The target is the ABM domain-containing protein from a Marinimicrobia bacterium.

Target (residues cited without a prefix): MSCIVIADFFVKPGGSEEFMEWANNDIFPGTRDYEGNVSIEAYVNQDDENQITFYEEWESRKHHEVYLEFRGTDGTMDYIEKMSENPPNIRYFDK

Starting antibody Fv (heavy chain H:, light chain L:, each numbered sequentially): VH: EVKLVESGGGLVKPGGSLKLSCAASGFTISSSTMSWIRQTPEKRLEWVATIPSVGDFTYYPDSVKGRFTISKDNARNTLYLQMSSLRSGDTALYYCTRRDEKKGAMDVWGQGTTVTVSS VL: DVLMTQTPLSLPVSLGDQASISCRSSQSSLFGDVSGNLEWYLQKPGQSPKLLIYKASSRASGVPDRFSGSGSGTDFTLKISRVEAEDLGVYYCFQMLYRTATFGSGTKLEIK

Modelled complex:
């Protein structure tokens, strides 16, 4: 059963444009090619320009967890920490 | 053909410094996670350093942190390991490795370069 | 620090035997299952290590199907169903995790 993932990021003031460009150009192509990814898109919150949400669909929660383990090894998590005011919030939903 | 060739090993006294090079061909190191792995005289494999594909971060075990520095030269497609404050325990065959993006595993290894730390 | 416990350290066999090598991590990954980052390498005499298994159970290109990897959580096994002369050497398990990586101590597969 497919899984919806909502990840909220809390970017440092003034950094959202850079974060969006990095995600769309440098990360998402690899994510869309990763086993079990169905889709991923990023959105800037209209009420708080420093909040960015990734809306993702995966074949299962385990596919996403395996993918995150990979991103833990390639520098992505440290880059997100560098760009962020607060840790991200990740939630999983039935589709 | 994807290939990694290490060089720069040699004999050095304790407390000395040495810089290893790893020339890459057949792929671009700027987009790859690269590591140094060493093999001790007792044949144990030890992870030494990683420069991941994302950002400008570097990662080291405590045994070498503060003494070793991994770096890339993207224009020369070459990985480096700057070693300082060398100890006898750093004597090893040093391998350069590339981590494949899809497998998430070190699918390419060089032949290694030997560092001997001896008084 | 992550400790990788690999057993046995030496495994003498006759050609055609089944062989089994165990690897245990002292620490789980961020999500409790390290199988996605668990690898096996074979180093033949005089050669560099070569990737054999990745993601605990996936065979690398050119690896015969007599090699199989299994396990989950922190306990993993490499099996060789019928040992051939070309399989002799030292086997290492390996785990890359957030900001760190660790090899097992190695298992020497050798003829009785």
């Amino acid at each position: 059963m497919s899984c919806i993932v909502i990840a909220d990021f809390f970017v440092k003031p003034g950094g959202s444009e850079e974060f969006m460009e990095w995600a769309n150009n440098d990360i998402f192509p690899g994510t869309r090619d990763y086993e079990g990814n169905v889709s991923i898109e990023a959105y800037v919150n209209q009420d708080d320009e420093n909040q960015i949400t990734f809306y993702e669909e995966w074949e299962s929660r385990k596919h996403h967890e395996v993918y995150l383990e990979f991103r833990g090894t390639d520098g992505t998590m440290d880059y997100i920490e560098k760009m962020s005011e607060n840790p991200p919030n990740i939630r999983y939903f039935d589709k | 053909e994807v290939k990694l060739v290490e060089s720069g090993g040699g004999l050095v006294k304790p407390g000395g410094s040495l810089k290893l090079s790893c020339a890459a061909s057949g792929f671009t190191i700027s987009s790859s996670t690269m590591s140094w792995i060493r093999q001790t005289p007792e044949k144990r494999l030890e992870w030494v350093a990683t420069i991941p594909s994302v950002g400008d971060f570097t990662y080291y075990p405590d045994s070498v942190k503060g003494r070793f520095t991994i770096s890339k030269d993207n224009a020369r497609n070459t990985l480096y390991l700057q070693m300082s404050s060398l100890r006898s325990g750093d004597t090893a065959l040093y391998y350069c490795t590339r981590r494949d993006e899809k497998k998430g595993a070190m699918d390419v290894w060089g032949q290694g370069t030997t560092v001997t730390v001896s008084s | 620090d992550v400790l990788m416990t690999q057993t046995p350290l030496s495994l003498p066999v006759s050609l055609g035997d089944q062989a089994s090598i165990s690897c245990r991590s002292s620490q789980s990954s961020l999500f409790g299952d390290v199988s996605g980052n668990l690898e096996w390498y074979l180093q033949k005499p005089g050669q560099s290590p070569k990737l054999l298994i990745y993601k605990a159970s996936s065979r690398a290109s050119g690896v015969p199907d007599r090699f199989s990897g299994s396990g989950s959580g922190t306990d993993f096994t490499l099996k060789i169903s019928r040992v051939e002369a070309e399989d002799l050497g030292v086997y290492y398990c390996f785990q890359m995790l957030y900001r760190t990586a660790t090899f097992g101590s190695g298992t020497k597969l050798e003829i009785k």

Every structure and binding outcome here comes from computation, not from measurement.

## H:G55P

H:G55, in CDR-H2, only grazes Y79. The binder with H:G55P is predicted to underperform the starting design, which remains the current lead. Proline rests against Y79 and its neighbors reach K82, but H:V54 loses W22 and its backbone hydrogen bond to D74. The loop may need glycine's flexibility.

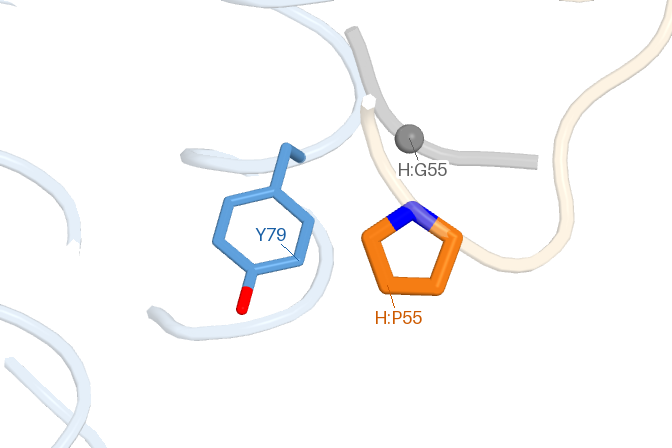
H:G55P beside Y79, with the old side chain gray, the new one orange and target residues blue. In every panel, a dashed line is a polar contact in that particular model; the discussion ignores those that don't recur across predictions.

## H:P52I

H:P52, in the same loop, lies against D74 and G75. With H:P52I, binding is likely to be poorer. Isoleucine keeps these contacts, yet H:V54 again lets go of W22 and D74, suggesting that proline helps position it.

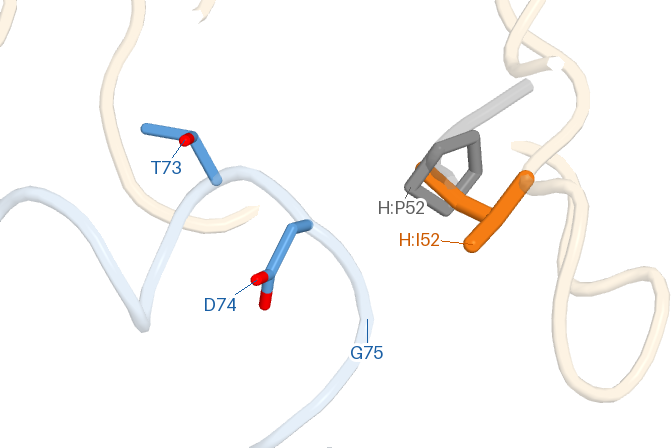
H:P52I with T73, D74 and G75.

## H:P52L

This design puts leucine in place of the proline touching D74 and G75. When H:P52L is modeled, the complex is destabilized. The local contacts survive, but H:V54 loses T76 and L:Y98 loses D78. Both larger replacements seem to disturb the surrounding fit.

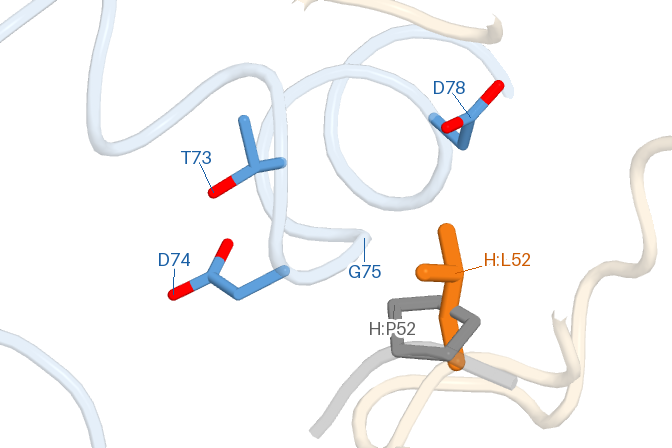
H:P52L with T73, D74, G75 and D78.

## H:Y59D

H:Y59, in CDR-H2, leans on D78 and hydrogen-bonds to it. Introduced into this binder, H:Y59D is a major setback for predicted binding. No reliable placement on the target emerges. Aspartate lacks tyrosine's ring and hydroxyl, and probably also repels D78.

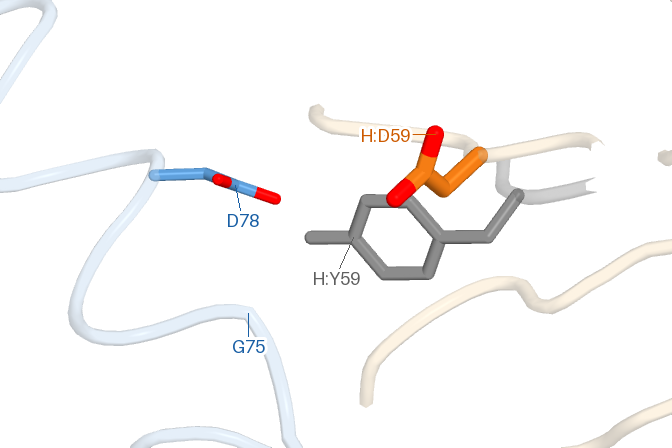
H:Y59D with G75 and D78.

## L:L97E

L:L97, in CDR-L3, makes only glancing contact with G72 and T73. The L:L97E change is predicted to hurt binding. Glutamate sits just as loosely, so the contacts offer no explanation, though added negative charge may be unwelcome near this acidic surface.

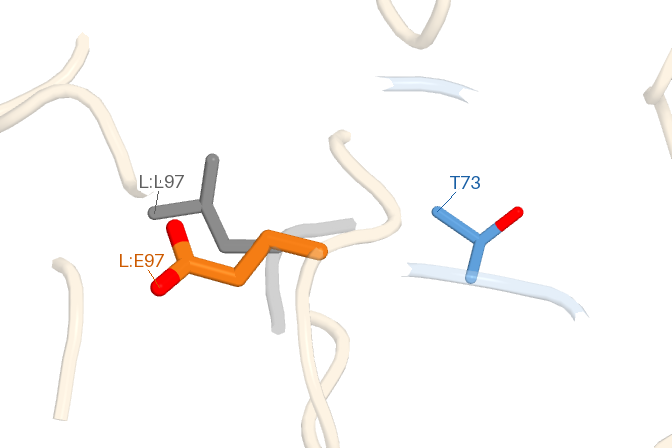
L:L97E near T73.

## L:Y98R

L:Y98, in CDR-L3, lies against G72, M77 and D78 and hydrogen-bonds to D78. The binder with L:Y98R is expected to outbind the current lead, and replaces it. Arginine gives up G72, keeps M77 and forms salt bridges with D78 and E81, while L:N37 settles against E69. A long, positive side chain appears well matched to these helical acids.

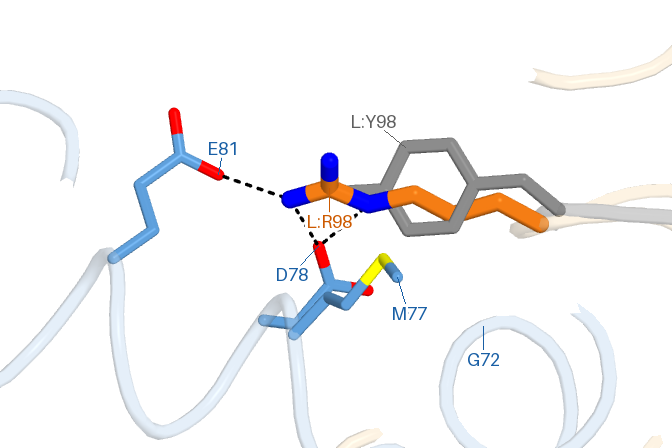
L:Y98R with G72, M77, D78 and E81.

## L:R99Y

The adjacent L:R99 also forms salt bridges with D78 and E81. If L:R99Y is made, binding is likely to be much poorer. Tyrosine manages only a hydrogen bond to D78, and L:F31 loses its backbone hydrogen bond to E69. The acidic patch seems to need positive charge here too.

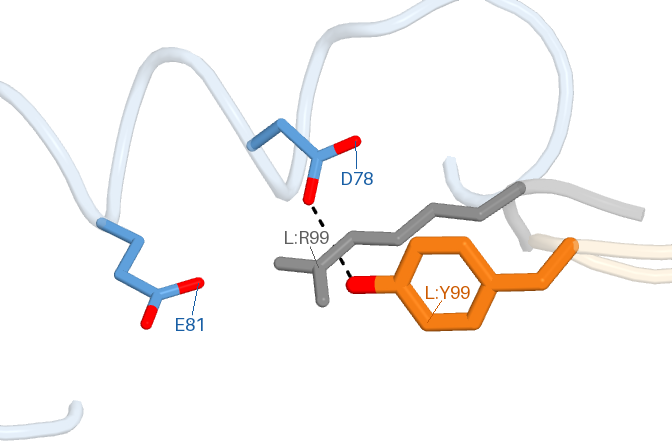
L:R99Y with D78 and E81.

## H:F57N

H:F57, in CDR-H2, covers D78 and Y79. With H:F57N, the modeled complex is destabilized. Asparagine just brushes D78, and L:N37 slips off E69, although L:L30 gains M77. A small polar group probably cannot replace the ring's broad contact with the helix.

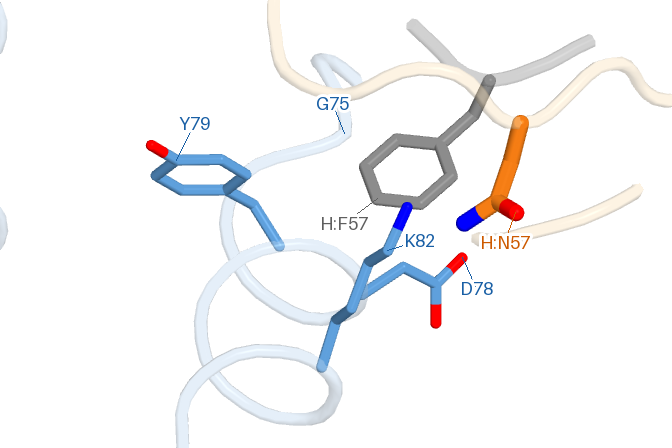
H:F57N with G75, D78, Y79 and K82.

## L:N37Y

L:N37, in CDR-L1, touches and hydrogen-bonds to E69. In this binder, L:N37Y is a predicted setback for binding. Tyrosine contacts E69 and T73 and bonds to the E69 backbone, but L:L30 and L:F31 lose their own backbone hydrogen bonds to E69. The ring may crowd its neighbors away.

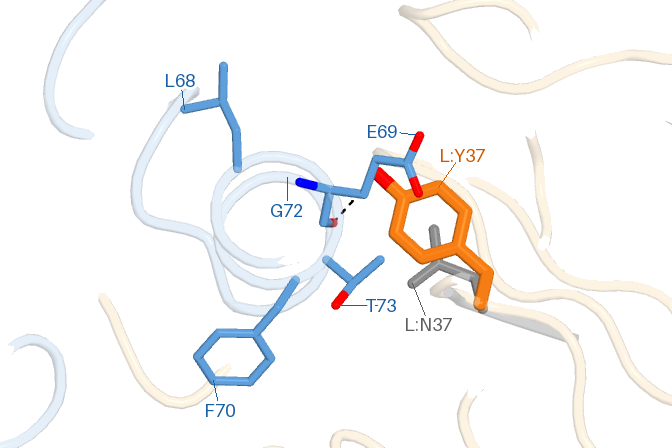
L:N37Y with E69, T73 and nearby target residues.

## H:Y59L

This design returns to the tyrosine that hydrogen-bonds to D78. The H:Y59L change is predicted to hurt binding badly. As with aspartate, the binding arrangement becomes uncertain. Since leucine is uncharged, the likelier common cause is the loss of tyrosine's reach and hydroxyl.

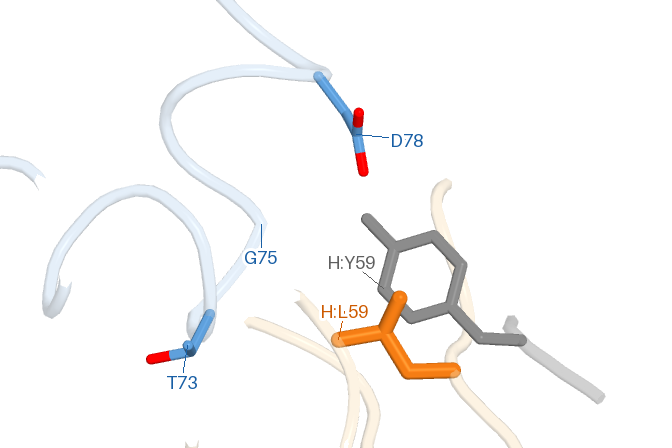
H:Y59L with T73, G75 and D78.

## L:L30P

L:L30, in CDR-L1, hydrogen-bonds to E69 through its backbone. The binder with L:L30P is predicted to outbind the current lead, so this mutation joins L:Y98R. Proline makes no lasting target contact, and L:F31 loses its backbone bond to E69. However, L:G36 gains such a bond and L:K55 reaches V66. The benefit may come from reshaping the loop.

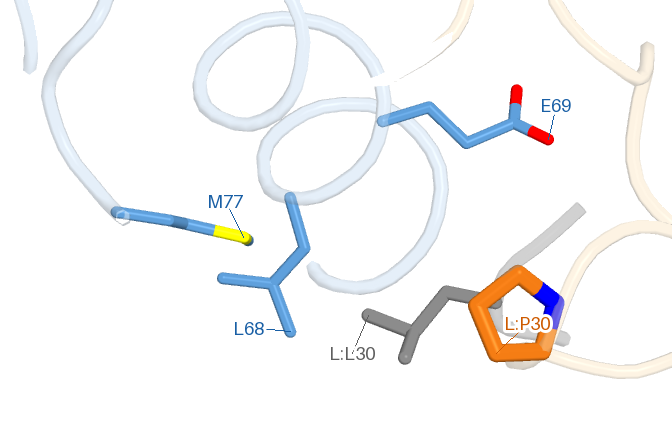
L:L30P with L68, E69 and M77.

## L:F31L

L:F31, next along CDR-L1, spans E65, L68 and E69. If L:F31L is made, binding is likely to be weaker. Leucine retains only E65, suggesting that it takes a broad ring to bridge these helical turns.

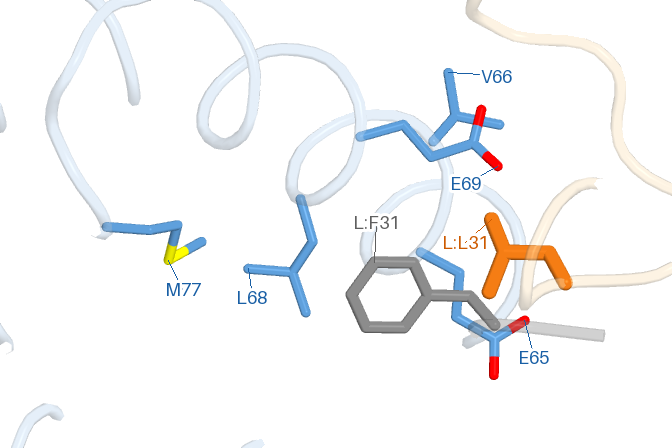
L:F31L with E65, L68, E69 and nearby target residues.

## H:T33L

H:T33, in CDR-H1, lightly brushes T73 and D74. When H:T33L is modeled, the complex is strongly destabilized. Leucine presses against D74, L:F31 trades E65 for M77, and a salt bridge between H:D56 and K82 disappears. Greasy bulk beside the aspartate may shift the whole fit.

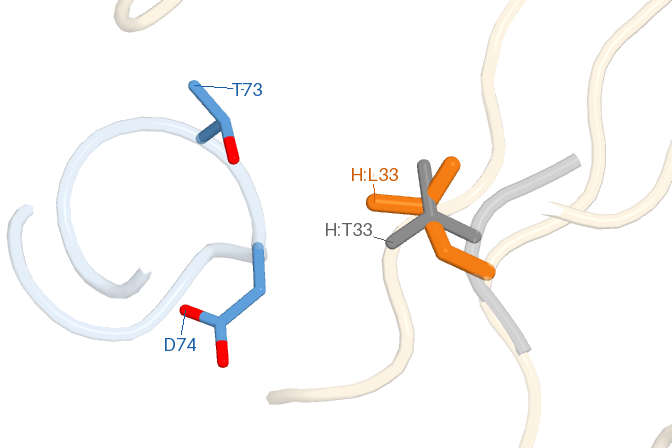
H:T33L with T73 and D74.

## H:V54I

H:V54, in CDR-H2, nestles among W22, D74, G75, T76 and Y79, with a backbone hydrogen bond to D74. Introducing H:V54I is expected to set binding back. Isoleucine preserves all of this, but L:F31 loses E69 and L:K55 loses V66. The local contacts do not explain the result, although the site may already be full with valine.

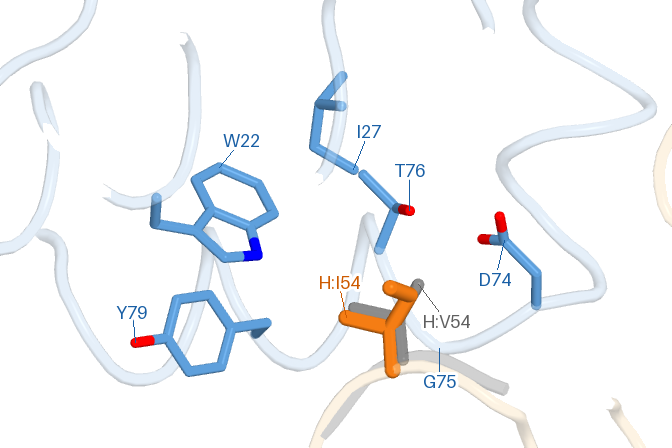
H:V54I with W22, D74, G75, T76 and Y79.

## H:S53R

H:S53, in CDR-H2, has only marginal contact with D74. The H:S53R change is predicted to help binding and is kept. Arginine forms salt bridges with D26 and D74 plus a backbone hydrogen bond to D74, and H:F57 gains K82. These gains apparently outweigh the like charges now close together: H:R53 near R71, and H:E101 near D74.

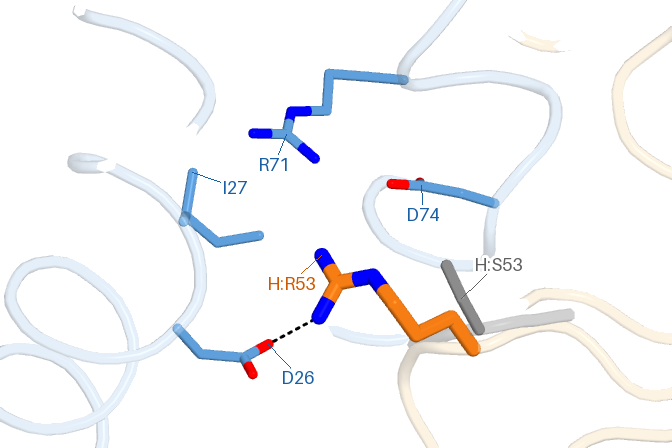
H:S53R with D26, I27, R71 and D74.

## The resulting design

The best design combines L:Y98R, L:L30P and H:S53R. It is predicted to bind far better than the starting antibody, with a confidently modeled interface.

Final sequence: VH: EVKLVESGGGLVKPGGSLKLSCAASGFTISSSTMSWIRQTPEKRLEWVATIPRVGDFTYYPDSVKGRFTISKDNARNTLYLQMSSLRSGDTALYYCTRRDEKKGAMDVWGQGTTVTVSS VL: DVLMTQTPLSLPVSLGDQASISCRSSQSSPFGDVSGNLEWYLQKPGQSPKLLIYKASSRASGVPDRFSGSGSGTDFTLKISRVEAEDLGVYYCFQMLRRTATFGSGTKLEIK

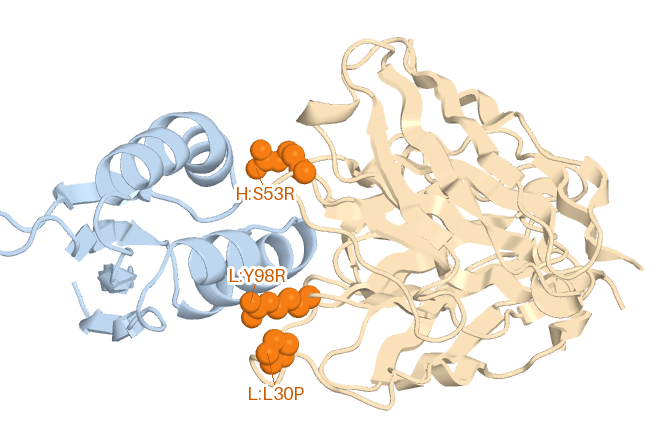
The final complex, with the target pale blue, the binder pale orange and the mutated side chains as orange spheres.

## What the target wants

The predictions favor positive charge aimed at this largely helical site's acids: L:R98 and L:R99 at D78 and E81, and H:R53 at D26 and D74. H:K102 pairs with D33, though it was never varied.

They also favor aromatic rings along the helices: L:F31 across E65, L68 and E69, H:F57 over D78, Y79 and K82, and especially H:Y59, which hydrogen-bonds to D78. Valine suits H:54, between W22 and Y79. Loop shape appears to matter too, with proline preferred at H:52 and L:30, glycine at H:55, and the compact L:N37 beside E69.

The changes to avoid are removing those rings or the charge at L:99, adding acids at H:59 or L:97, and adding bulk at H:33, H:52, H:54 or L:37. In these models, a larger side chain can keep or extend its own contacts while costing others across the interface.